# Reviewing a nanobody interface with a TIGR03792 family protein

The target was a TIGR03792 family protein from Rhodobacterales, possibly a single domain of it. The site was a helical surface rich in alanine and threonine, and the binder was a 123-residue nanobody. All structures and binding outcomes here came from computation, and none was measured.

Target sequence: MVIEHLTVRVPLSLQAAYLANDAAIWTATLAAQPGFISKETWRDAATPEMLHLIIRWASRDQWKAVPRATLEATESAFAAALGQSIPIQSCTDLDVLTPVA

Starting nanobody: QVQLVETGGGLVQAGGSLRLSCVASGGSSNILEAGWFRQAPGKERDFVAGILTIVNVTYYQDSVKGRFTISRDNAKNTVYLQMNSLKPEDTAVYYCKAFLPDEDDEDEVENVWGRGTLVTVSS

Predicted structure:
């Protein structure tokens, strides 16, 4: 299991619209892809405009196999629905480690 | 290459209804996302309504929610905009936009616009 960790800066006044459109458009699209497990959104306590998107995939190969055209069409729809484009600030590729008992 | 043609524009009284159609022809008909935009005189082209066909999700500008409905007929390769409860502020040239895979490289996308159809809403 791997984590796609994204960060975005979203003004507080826009966060409700961001989360609603993100769920309806981005999360819905990713949930249709092979290997998608879950997505959570965390607000950074020190920097409340910073949102952390935590996406769990069954494998890195499945995550990376999502067609680019699908990603671009989804982003086009999201930006239109939100009324603006919010850039990804960072993307971190993480492995999930299991503790040894 | 893909061409988009809008029809259904015209003159209508406030409170009335119109249905716009956007027919895609030429090339691949695998539309990933489609939408309607409008441009009033002296203004920029503004988003009105869209449909992401991958998950069949629709989304609307706040000012048209509850009045306008976007839909798709895959068999006819057509996208519709049903406009109800029209207001003079809805007067504009309405453009169809489609987002689809490039014919030569399916990992690339192309963005196609129609020529527009005029909607005039009289008070």

Numbering runs sequentially along each chain, not by an antibody scheme. Each candidate carried one change to the nanobody and was compared with the reference, the best design up to that point.

## CDR1 and CDR2 against the helices

The first candidate, Y59→W, replaced a CDR2 tyrosine that lay against target I25, A77 and A81. Its predicted affinity trailed that of the reference by a wide margin. Tryptophan met the same residues and binder V55 reached target T29, but framework F47 lost target A80. The larger ring may have shifted how the nanobody sat.

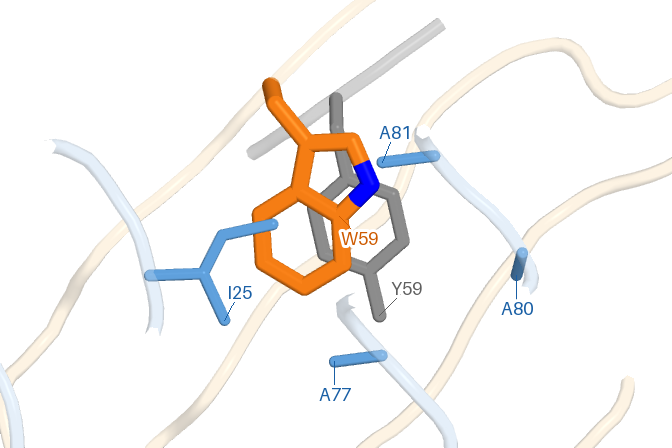
Y59→W beside target I25, A77, A80 and A81, with the old side chain gray, the new one orange and target residues blue. Here and below, any dashes link polar atoms that lie close in one sampled model; only those that persist from model to model count as bonds in the text.

L32→Q altered a CDR1 leucine resting on target A69 and A73. The computed call was that binding went down. Glutamine kept only A73, and although binder P101 picked up A69, binder F99 lost target S76. The longer, flexible side chain probably fitted the alanine pair less closely.

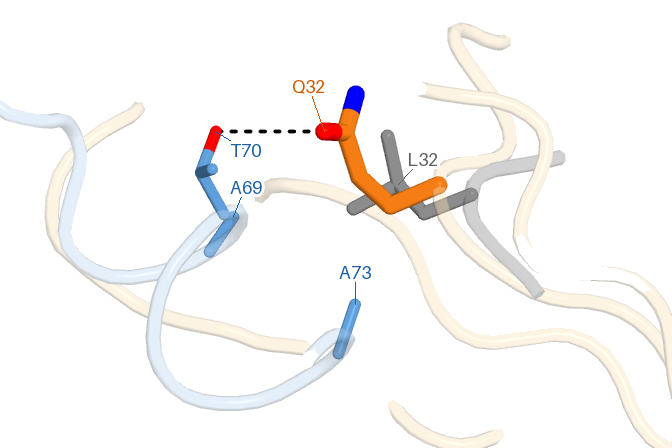
L32→Q near target A69, T70 and A73.

V55→I enlarged a CDR2 valine that touched target A28. This was a predicted improvement for binding, and the candidate became the reference. Isoleucine covered target T29 as well, suggesting that its extra carbon extended the nonpolar contact while preserving valine's branch near the backbone.

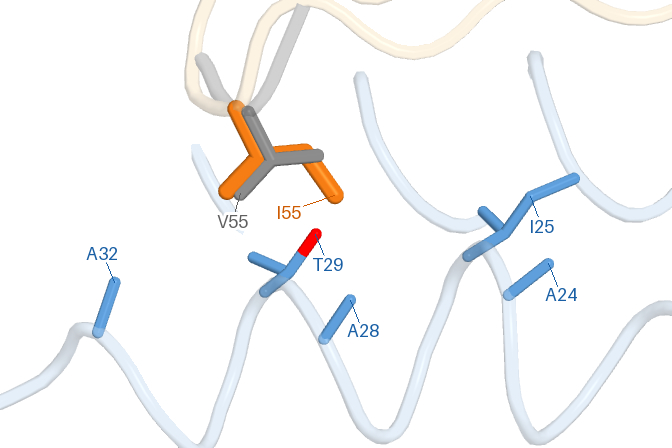
V55→I with target A24, I25, A28, T29 and A32.

I54→G removed the neighboring side chain, which leaned on target T70. The modelled affinity fell below that of the reference. Glycine made no lasting contact, and binder D107 lost target R68. Uncovering T70 and loosening the loop could both have contributed.

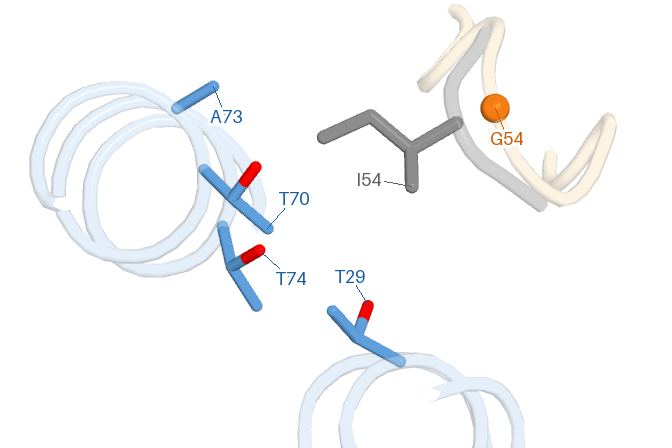
I54→G with target T29, T70, A73 and T74.

T53→L changed a CDR2 threonine that had no consistent contact with the target. Predicted binding went up, and the reference now carried both V55→I and T53→L. Leucine also stayed clear of the target, while binder P101 gained target A69. The benefit may have come indirectly through loop shape, but the contacts did not settle this.

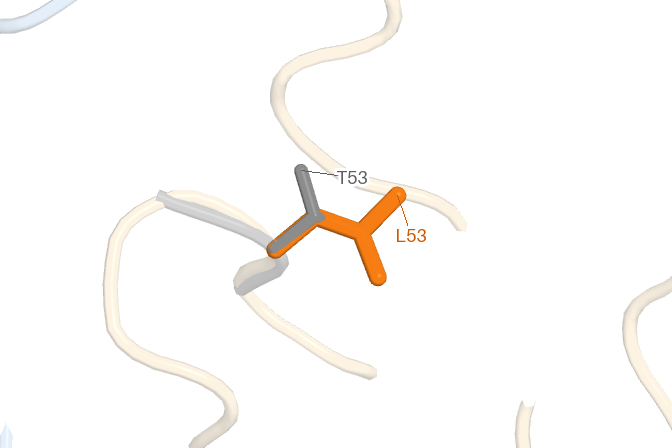
T53→L, with no target residue close enough to be drawn.

I55→L rearranged an isoleucine that by then touched target I25, A28 and T29. In the model, it was a major setback for binding. Leucine kept A28 and T29 but missed I25, and binder I54 came off target T70. Since the two side chains are isomers, the position of the branch probably mattered.

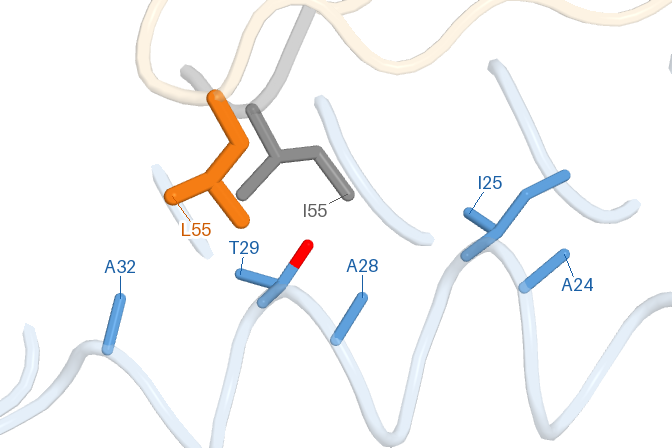
I55→L with target A24, I25, A28, T29 and A32.

## CDR3 at the charged edge

D107→E lengthened a CDR3 aspartate that grazed target R68 and E72. The predicted affinity roughly equalled that of the reference, so aspartate stayed. Glutamate brushed only R68. With the charge conserved and the contact so light, the extra reach apparently mattered little.

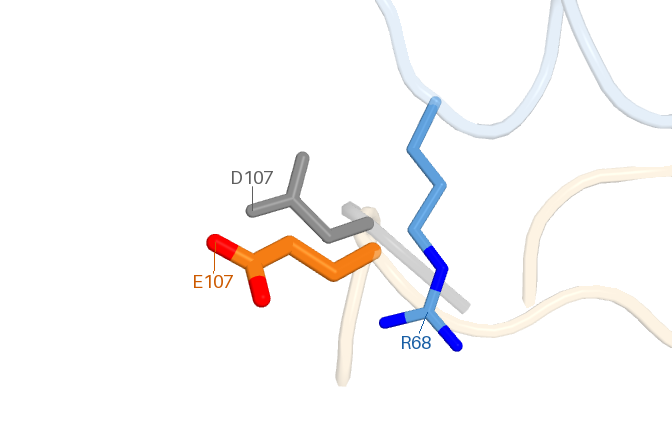
D107→E beside target R68.

## The surface around target A73 and A77

L52→F put a ring in place of the CDR2 leucine spanning target A73, T74 and A77. The prediction was that binding went down. Phenylalanine kept those contacts and added target I25 and T29, but binder E33 lost its hydrogen bond to the target A77 backbone, and binder I55 lost T29. The ring seemed to gain surface by displacing its neighbors.

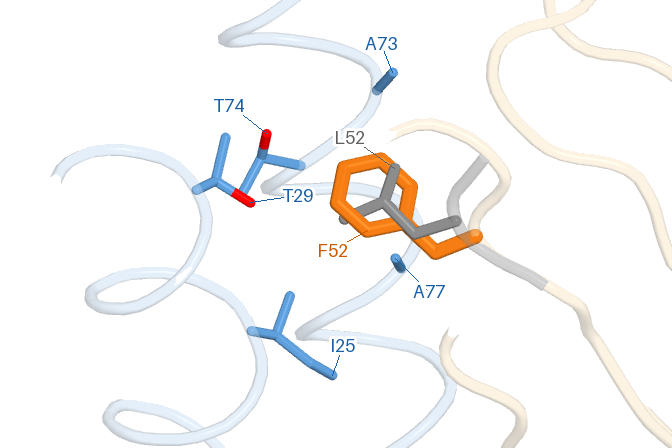
L52→F among target I25, T29, A73, T74 and A77.

L32→S shortened the leucine lying over target A69 and A73. It proved a large setback for computed binding. Serine only skimmed A73, and binder P101 lost A69, so the side chain was probably too short to bridge the gap.

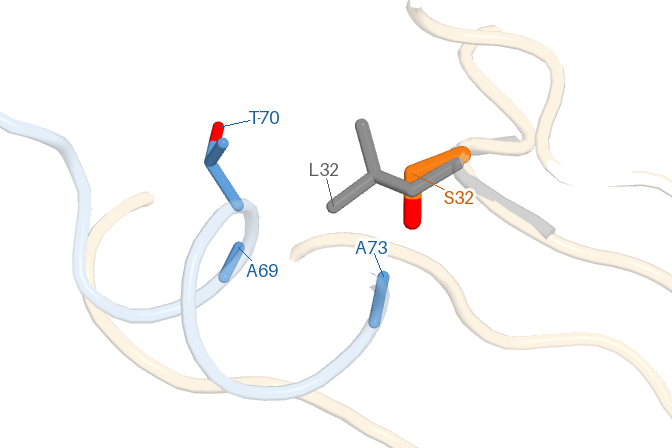
L32→S near target A69, T70 and A73.

L52→I moved the branch of the leucine that covered target A73, T74 and A77. The expected affinity lagged far behind that of the reference. No reliable bound arrangement emerged, so the contacts could not be compared. Branching next to the backbone may have been a poor fit here.

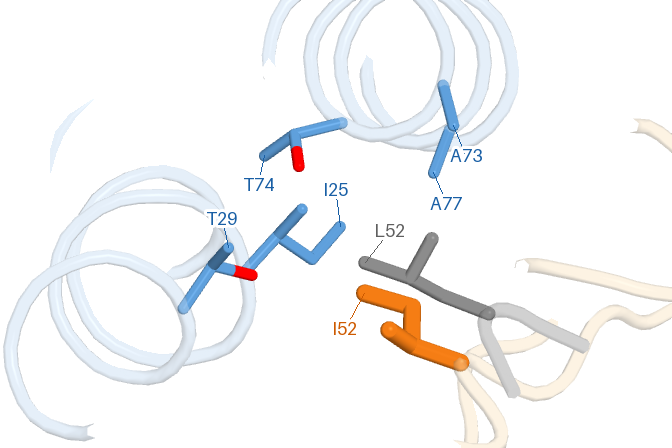
L52→I with target I25, T29, A73, T74 and A77.

I54→R introduced a charge where isoleucine met target T70. Modelled binding dropped sharply. Arginine hardly reached T70, binder E33 lost its close fit against target S76, and binder L52 lost target T74. Together with the glycine result, this suggested a need for compact nonpolar bulk.

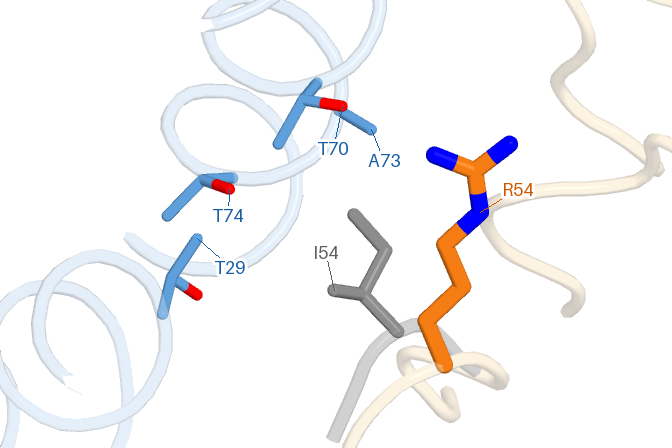
I54→R with target T29, T70, A73 and T74.

E33→F replaced a CDR1 glutamate that lay against target S76 and A77 and hydrogen-bonded to S76 and the A77 backbone. This was a severe predicted setback, and the complex could not be placed with confidence. Phenylalanine's side chain cannot form those bonds, although its bulk may also have been responsible.

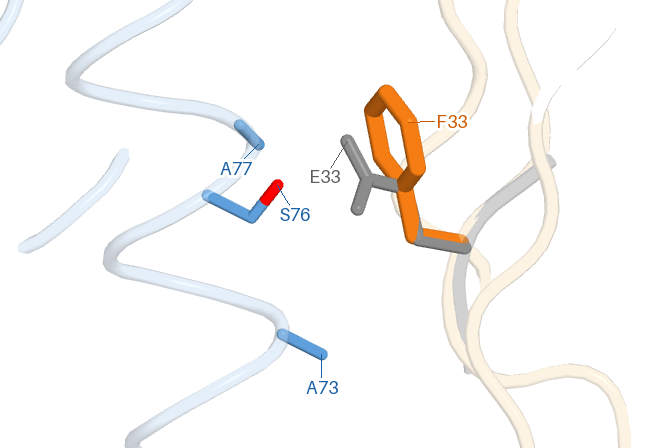
E33→F beside target A73, S76 and A77.

## CDR3 and CDR1 around target A69 and E72

F99→I trimmed a CDR3 ring that rested on target E72, A73 and S76. The predicted affinity exceeded that of the reference, and the change was carried forward with V55→I and T53→L. Isoleucine made only glancing contact with A73 and S76. Less bulk may have let the surrounding residues settle, though the contacts alone did not explain the gain.

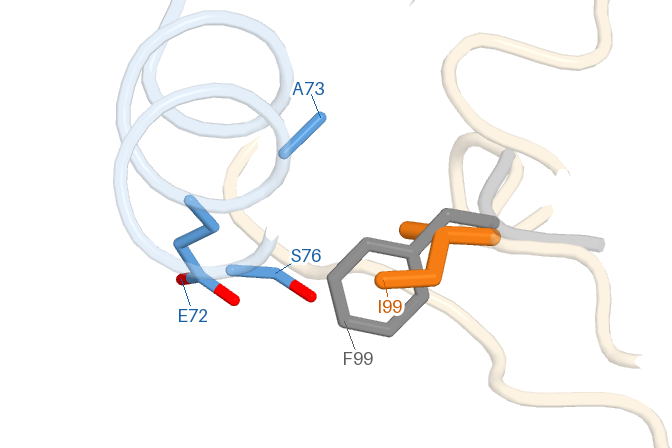
F99→I beside target E72, A73 and S76.

L32→N put an amide of similar size in place of the leucine on target A69 and A73. Computed binding was essentially flat, and leucine was retained. Asparagine gave up A73 but stayed against A69 and hydrogen-bonded to its backbone. Binder E33, I99 and V109 gained target A73, E72 and R68 respectively, while binder I55 lost target T29. A leucine-like shape and the new bond plausibly offset the lost nonpolar contact.

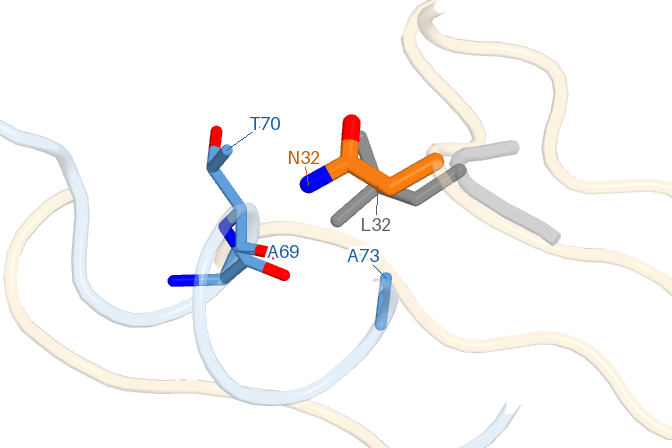
L32→N near target A69, T70 and A73.

## The aliphatic and aromatic contacts of CDR1 and CDR2

I55→T placed a smaller, polar residue where isoleucine met target I25, A28 and T29. The model treated it as a large setback for binding. Threonine, like leucine, kept A28 and T29 but lost I25. It branches as isoleucine does, so the position appeared to need nonpolar reach as well as that shape.

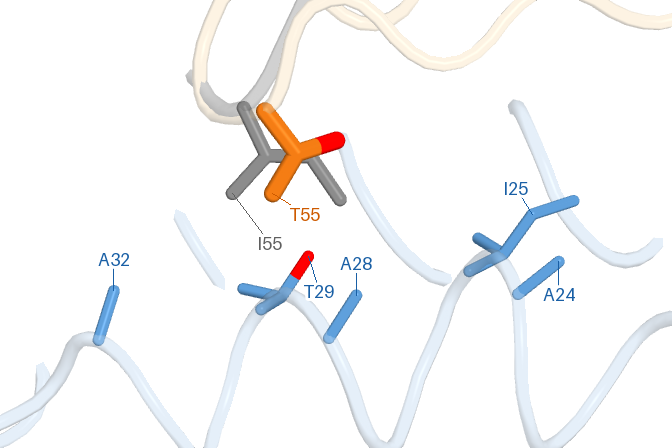
I55→T with target A24, I25, A28, T29 and A32.

L32→F enlarged the leucine covering target A69 and A73. Its predicted affinity fell well short of that of the reference. Phenylalanine touched both alanines, so no lost contact accounted for the drop. Across the variants at this position, size and shape seemed to matter more than hydrophobicity.

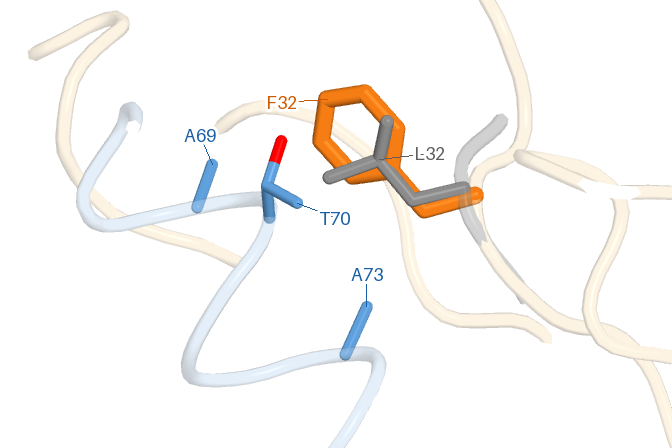
L32→F near target A69, T70 and A73.

Y59→M exchanged the tyrosine, by then lying on target A77, A80 and A81, for a flexible chain. The computed call was that binding went down. Methionine held A77 and A81 and touched target I25, but left A80. Given the tryptophan result, a single flat ring may have suited this shallow patch best.

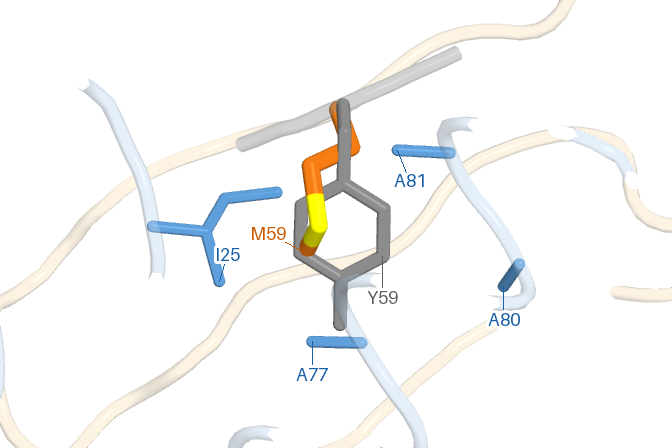
Y59→M beside target I25, A77, A80 and A81.

## The resulting complex

The best design combined T53→L, V55→I and F99→I. It was predicted to bind far better than the starting nanobody, and its interface was modelled with confidence.

Final nanobody: QVQLVETGGGLVQAGGSLRLSCVASGGSSNILEAGWFRQAPGKERDFVAGILLIINVTYYQDSVKGRFTISRDNAKNTVYLQMNSLKPEDTAVYYCKAILPDEDDEDEVENVWGRGTLVTVSS

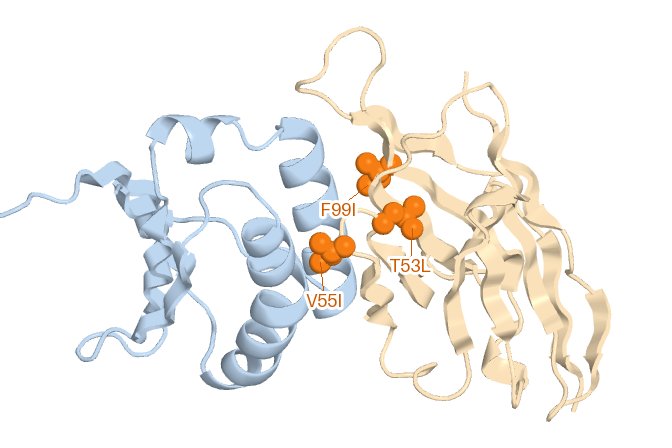
The whole final complex, with the target pale blue, the binder pale orange and the side chains that differ from the start as orange spheres.

## What this target wants from a binder

The predictions favored closely fitted, mostly nonpolar side chains, with CDR2 carrying much of the interface. On the binder, they preferred leucine at 52 over target A73, T74 and A77, isoleucine at 54 on T70, isoleucine at 55 across I25, A28 and T29, and tyrosine at 59 along A77, A80 and A81. In CDR1, they favored glutamate at 33, hydrogen-bonded to target S76 and the A77 backbone, and either leucine or asparagine at 32 against target A69.

Binder L53 and I99 were favored despite little or no direct contact, and either acidic residue served at 107 near target R68. Binder F47, P101 and V109 completed the interface but were never varied.

The predictions argued against added aromatic bulk at binder positions 32, 33, 52 and 59, against serine or glutamine at 32, glycine or arginine at 54, threonine at 55 and methionine at 59. They also disfavored exchanging leucine and isoleucine at 52 or 55. On this alanine-rich surface, side-chain shape appeared to be a better guide than the amount of contact.